The target was a sulfur relay protein of the TusE/DsrC/DsvC family from Betaproteobacteria.

Target sequence: MSYTINGVEKEVDDYGYLLEPDFSEEAVQVIADACGITLTEQHRKVVDYLRTKFKEDGHTPNMRNLIKGLQEEGDLPEADSALLFDLFPDGGAAKQGCKVAGLPQPKGKGGY

Starting minibinder sequence: SLPPAIILIIIYLILARKIIKVKRKIKKLGKKKNSKEGKKLKKRLKKLRKKARRTYIDIIDLYGKIIPPSIMSKLRKIYRLIQN

Computed backbone of the complex, before any changes:
Amino acid sequence: MSYTINGVEKEVDDYGYLLEPDFSEEAVQVIADACGITLTEQHRKVVDYLRTKFKEDGHTPNMRNLIKGLQEEGDLPEADSALLFDLFPDGGAAKQGCKVAGLPQPKGKGGY
Amino acid sequence: SLPPAIILIIIYLILARKIIKVKRKIKKLGKKKNSKEGKKLKKRLKKLRKKARRTYIDIIDLYGKIIPPSIMSKLRKIYRLIQN
């Protein structure tokens, strides 16, 4: 399975994550369209936060830490579980949000 | 412009070579990978991966549209190799 982003075919893994990060705006739009998501400012705040955490840590937070981080650092003080599932209904923001953000599946914890 | 992109690509390739060397050292430890030496190598690997990830993302964000597609394809393949 793949997406065409900026004229380049990009492969995804079995779970729908890109095999390498793509921080382009077109990645967000292409993947959101494929998921049936109409992007809002709230979606973009989640995407931006996830991209920031991935760049820093090499992985993204779980749902609990994502909610806390969005409230404290991501300029989305209204963030809660209900909002994040409304924004990303197919698996929640911790999963579908990362796919839309153009992030690969992080290497598993405890890899060494 | 191209000169800054070339500099970032060189830095990325240097980091990638260092990562591959550290991965080989960890693999050579085998059962000793959880020793003090193994934990030190894993900490160095994590630090190098962070730098390489930041460099790679900067390359694609700042210069992705002007770098030839064949070069970008190689940089993507290197990313998969060093981050797994």

All structures and binding effects described here were model predictions, and experiments might show otherwise.

In the first round, the binder substitution Arg80→Leu reduced predicted target engagement relative to the starting design, which remained the parent sequence, meaning the best design so far. From helix 3, Arg80 had formed salt bridges with target Glu11 and Glu20 and rested against Leu19. The variant could not be placed reliably, plausibly because leucine offered no charge to pair with this acidic patch.

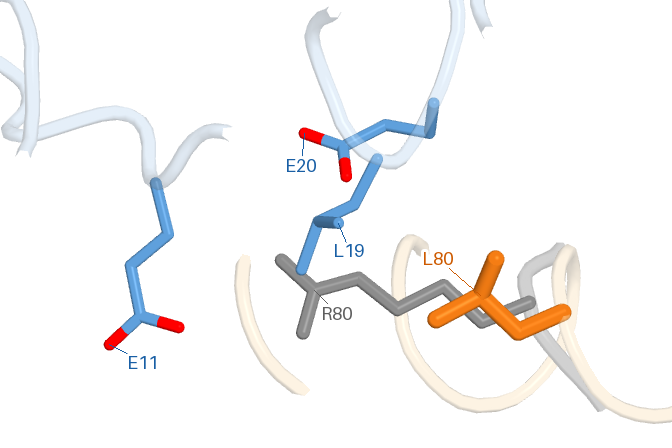
Arg80→Leu beside target Glu11, Leu19 and Glu20, with the old side chain gray, the new one orange and target residues blue. Dashes in these pictures mark polar contacts in a single prediction; a bond that most other predictions lack is treated as absent in the text.

Judged against the parent sequence, the Tyr79→Arg variant had a looser predicted hold on the target and was set aside. Tyr79, also in helix 3, had lain against target Glu20 and Pro21, whereas arginine yielded no dependable model of the complex. Despite the nearby glutamate, this surface appeared to suit an aromatic ring better than a flexible, charged chain.

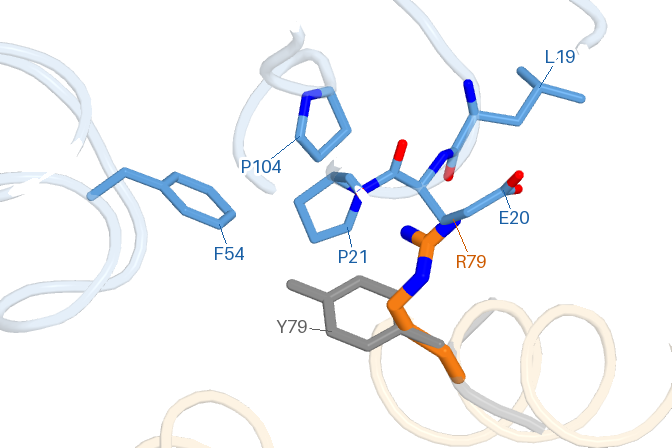
Tyr79→Arg, overlaid on the earlier pose, near target Glu20, Pro21 and Phe54.

The net result of Lys42→Ala was essentially unchanged predicted binding, and the parent sequence was kept. Lys42 in helix 2 had leaned on target Tyr112, while alanine made no lasting contact, suggesting that this interaction was dispensable.

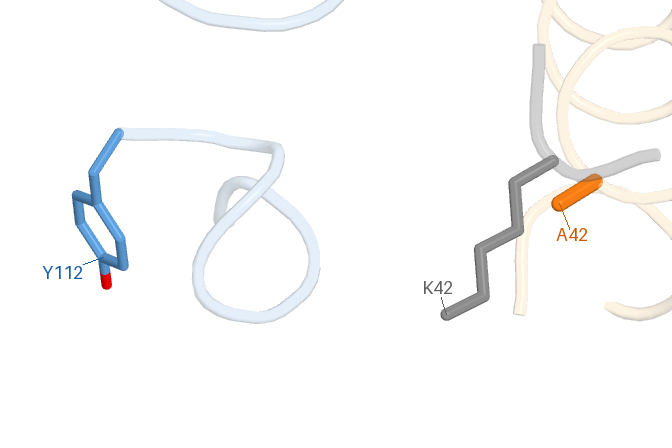
Lys42→Ala beside target Tyr112.

Ile60→Trp rendered the binder far less potent in the predictions and was discarded. Ile60 in helix 2 had only grazed target Pro21, Asp22 and Phe23, and with tryptophan no convincing bound arrangement emerged. The large indole ring may have been too bulky to sit beside this loop.

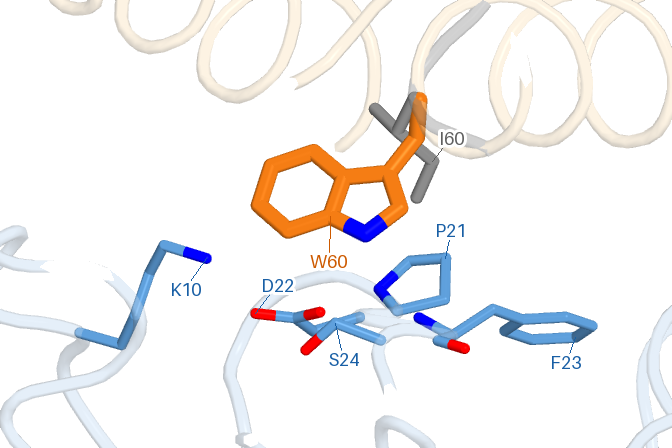
Ile60→Trp, overlaid on the earlier pose, near target Lys10, Pro21, Asp22 and Phe23.

The effect of Gln83→Asp was to lower modelled engagement, so the parent sequence stood. Gln83, at the end of helix 3, had made marginal contact with target Lys107. An aspartate might in principle have paired with that lysine, but the variant's position was too uncertain for contacts to explain the loss.

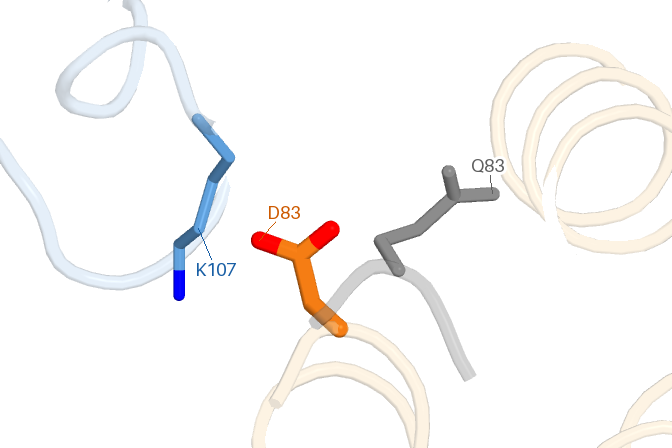
Gln83→Asp beside target Lys107.

Compared with the parent sequence, the Ile60→Glu variant was predicted to hold the target more firmly, and it became the new parent. Where isoleucine had merely brushed the loop, glutamate formed a salt bridge with target Lys10. This pairing presumably outweighed the cost of approaching the like charge of target Asp22, at least in this background.

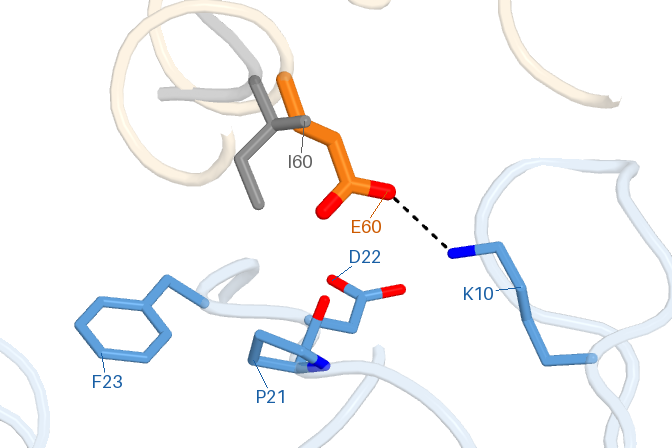
Ile60→Glu among target Lys10, Pro21, Asp22 and Phe23.

For Arg54→Ile, the outcome was improved predicted binding, and the substitution was carried forward. Both side chains lay against target Lys55 from helix 2, so the contacts alone did not account for the gain. One possibility was that isoleucine preserved packing against the lysine's hydrocarbon stem while removing a positive charge from its vicinity.

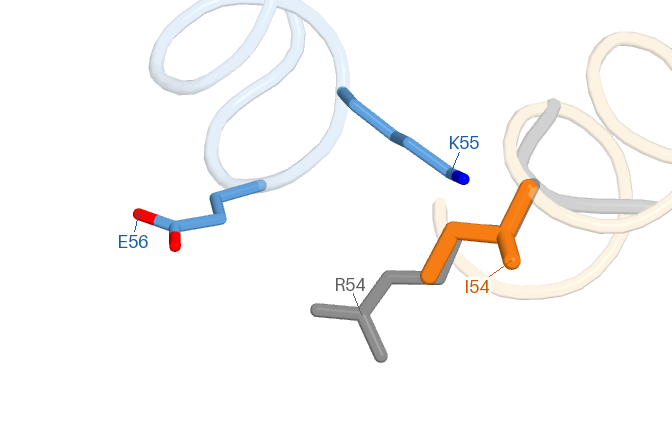
Arg54→Ile beside target Lys55 and Glu56.

Asn84→Ile made the design a much weaker binder in the model and was not retained. This terminal residue, just beyond helix 3, skimmed target Lys107 both before and after the substitution, leaving the large loss unexplained.

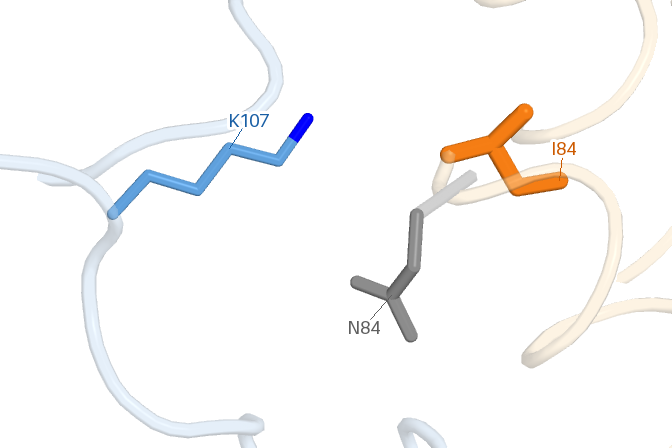
Asn84→Ile near target Lys107, with the earlier binder overlaid on the new pose.

In the next round, Arg53→Lys decreased computed engagement, and arginine was kept. From helix 2, Arg53 had hydrogen-bonded to the backbone of target Phe54, Lys55 and Glu56, at the end of a target helix. Lysine preserved the packing against target Phe54 and Gly58 but bonded to the Gly58 backbone instead. Nearby, binder Lys50 gained a hydrogen bond to the target Glu56 backbone and contact with Asp57, while binder Ile57 lost touch with target Lys55. Arginine's broad guanidinium group probably spanned the backbone carbonyls in a way that lysine's amine could not.

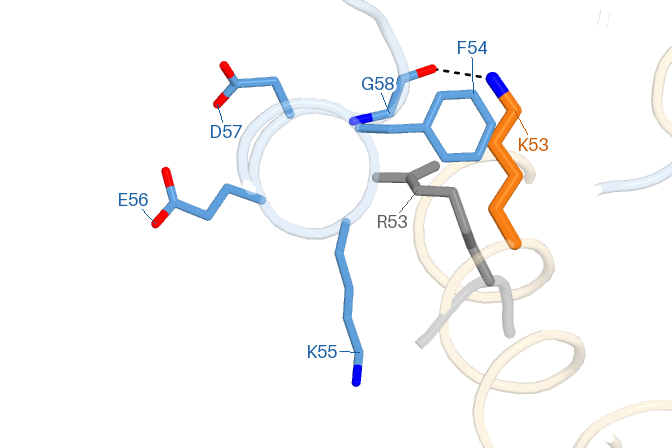
Arg53→Lys beside the target segment from Phe54 to Gly58.

Set against the parent sequence, the Lys50→His variant had a predicted hold that was neither firmer nor looser, and it was not adopted. Histidine maintained this helix 2 position's contact with target Glu56 and added a hydrogen bond to its backbone. The extra bond apparently brought little, as can happen when water competes for the same groups.

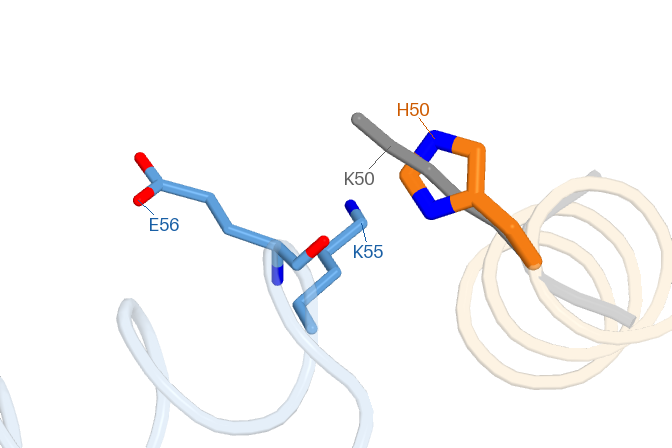
Lys50→His beside target Lys55 and Glu56.

The joint result of Asp61→Gln and Tyr79→Trp was better predicted binding, and both entered the parent sequence. Gln61 in helix 2 settled against target Phe23, which aspartate had scarcely reached. Trp79 kept the contacts with target Glu20 and Pro21 and extended to Phe54. Binder Glu60 also gained a hydrogen bond to the target Phe23 backbone, while binder Ile57 lost contact with target Pro21. Fuller coverage of the two phenylalanines was a plausible cause, although neither substitution was tested alone.

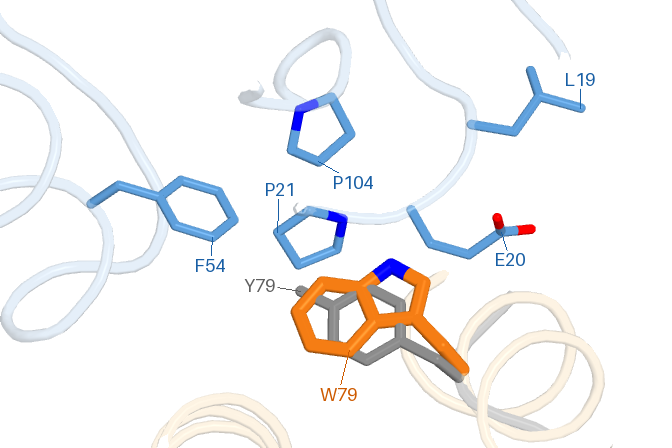
Tyr79→Trp among target Glu20, Pro21 and Phe54.

Asp58→Leu left the binder with far lower predicted affinity and was rejected. Asp58 in helix 2 had formed a salt bridge with target Lys55, whereas leucine found no stable partner. Binder Arg53 also lost its hydrogen bond and packing with target Phe54, and binder Lys42 parted from target Tyr112. The salt bridge may therefore have helped to align the whole helix.

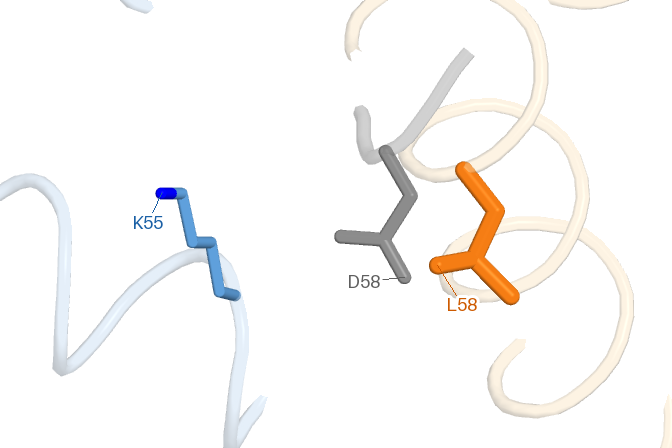
Asp58→Leu beside target Lys55.

The combined effect of Ile57→Arg and Asn84→Ile was a steep fall in modelled engagement, and neither was kept. Ile57 in helix 2 had nestled among target Phe23, Phe54 and Lys55, while Asn84 had lightly touched target Lys107. The variant gave no trustworthy pose. A charge would probably fit poorly between the aromatic rings, but Asn84→Ile had already been very damaging alone, so the arginine's share could not be determined.

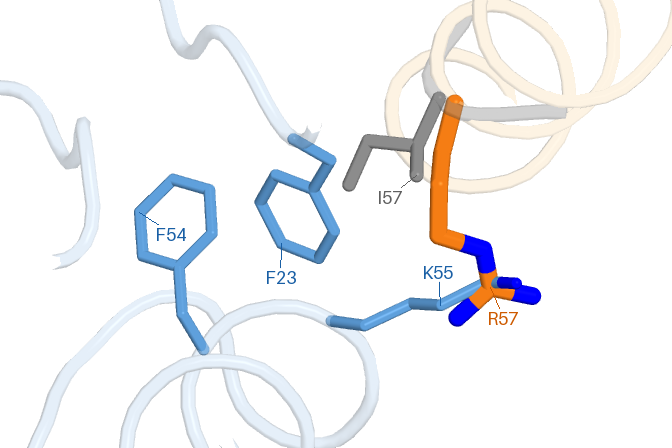
Ile57→Arg, overlaid on the earlier pose, near target Phe23, Phe54 and Lys55.

Relative to the parent sequence, the Asn84→Glu variant was expected to grip more loosely, and asparagine stayed. Rather than pairing with target Lys107, glutamate made no persistent contact. Binder Ile26 lost its contact with target Tyr112, and binder Glu60 its hydrogen bond to target Phe23. Both replacements tried at the terminus thus fared worse than asparagine, for reasons its own slight contact did not reveal.

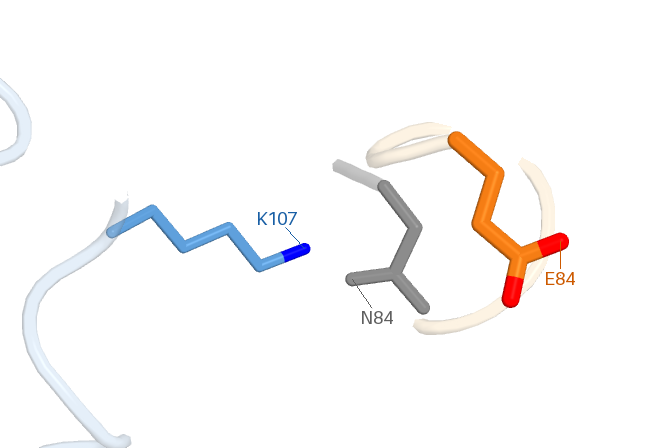
Asn84→Glu beside target Lys107.

The upshot of Gln83→Phe was stronger predicted binding, and this variant became the parent sequence. Gln83 had by then no consistent contact, whereas Phe83 lay against target Tyr112 and made a backbone hydrogen bond with target Lys107. Tyr112 exchanged its contacts with binder Ile26, Lys42 and Leu45 for packing and a backbone hydrogen bond with binder Arg53. An aromatic partner seemed to draw the target's terminal tyrosine toward the central interface, offsetting a new proximity between the like charges of binder Arg49 and target Lys107.

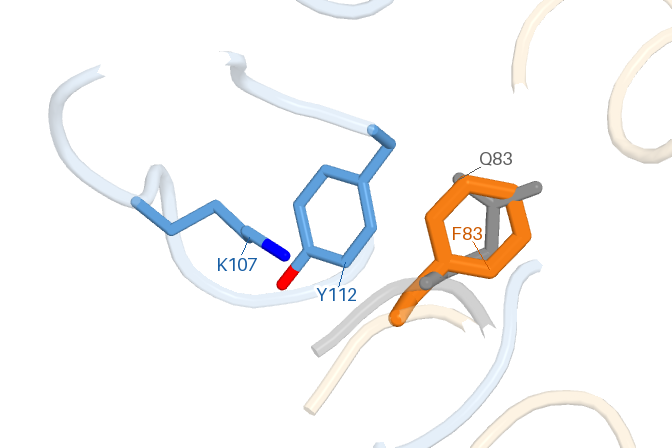
Gln83→Phe beside target Lys107 and Tyr112.

Together, Arg53→Val and Glu60→Leu rendered the binder much less potent by prediction, and both were dropped. Arg53 had bonded to the backbone of target Phe54, Lys55, Glu56 and Tyr112, and Glu60 to that of target Phe23. Neither new side chain could form hydrogen bonds, and the complex could no longer be modelled with confidence. The earlier lysine variant made the loss of Arg53 a likely contributor, but this round did not separate the two effects.

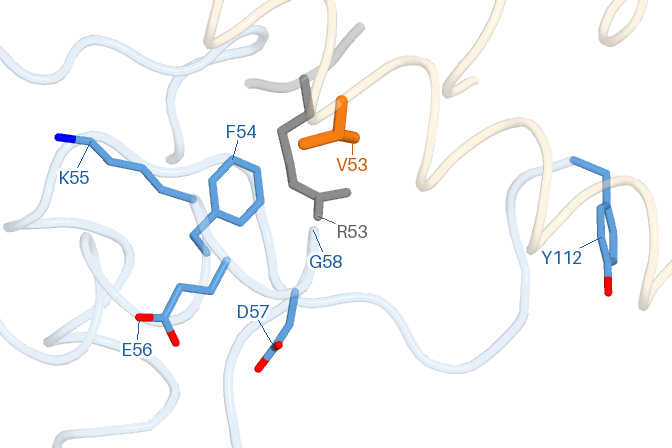
Arg53→Val near target Phe54, Lys55, Glu56, Gly58 and Tyr112.

With Glu60→Ile, predicted engagement was comparable to that of the parent sequence, which was retained. Isoleucine gave up the hydrogen bond to target Phe23 but packed against Phe23 and Asp22 without placing a negative charge beside the latter. Glu60 no longer showed its salt bridge with target Lys10 in this background, which may explain why its earlier advantage had faded.

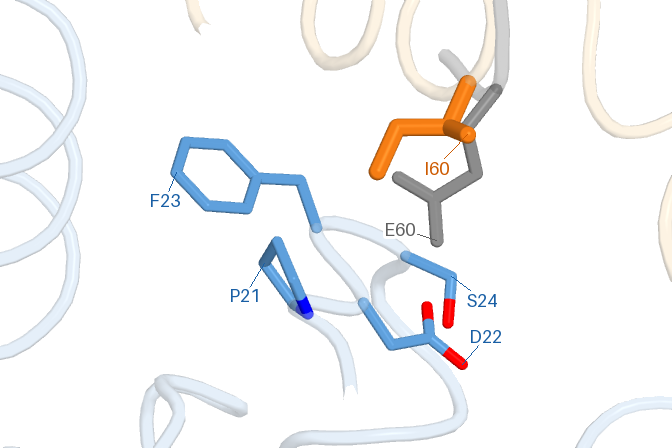
Glu60→Ile beside target Pro21, Asp22, Phe23 and Ser24.

The best design overall carried Arg54→Ile, Ile60→Glu, Asp61→Gln, Tyr79→Trp and Gln83→Phe. It ranked far above the start in predicted binding, and its interface was modelled with confidence.

Final sequence: SLPPAIILIIIYLILARKIIKVKRKIKKLGKKKNSKEGKKLKKRLKKLRKKARITYIDIEQLYGKIIPPSIMSKLRKIWRLIFN

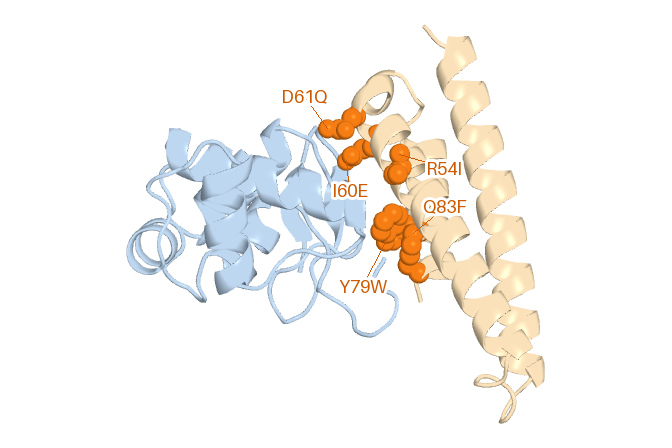
The final complex, with the target pale blue, the binder pale orange and side chains that differ from the start as orange spheres.

Taken together, the predictions favored an interface carried by binder helices 2 and 3. On helix 2, they favored arginine at position 53 to bond with the target backbone, aspartate at 58 to pair with target Lys55, and isoleucine over arginine at 54 beside that lysine. Binder Ile57 and Gln61 covered the target's aromatic surface around Phe23, although their individual contributions were not isolated. On helix 3, the preference was for arginine at 80 facing target Glu11 and Glu20, an aromatic ring at 79 over target Pro21, and phenylalanine at 83 against target Tyr112.

Binder positions 42 and 50 tolerated the substitutions tried, and position 60 ultimately accepted either glutamate or isoleucine. The predictions disfavored tryptophan at 60, arginine at 79, aspartate at 83, isoleucine or glutamate in place of Asn84, leucine in place of the salt-bridging Asp58 or Arg80, and even the conservative exchange of Arg53 for lysine.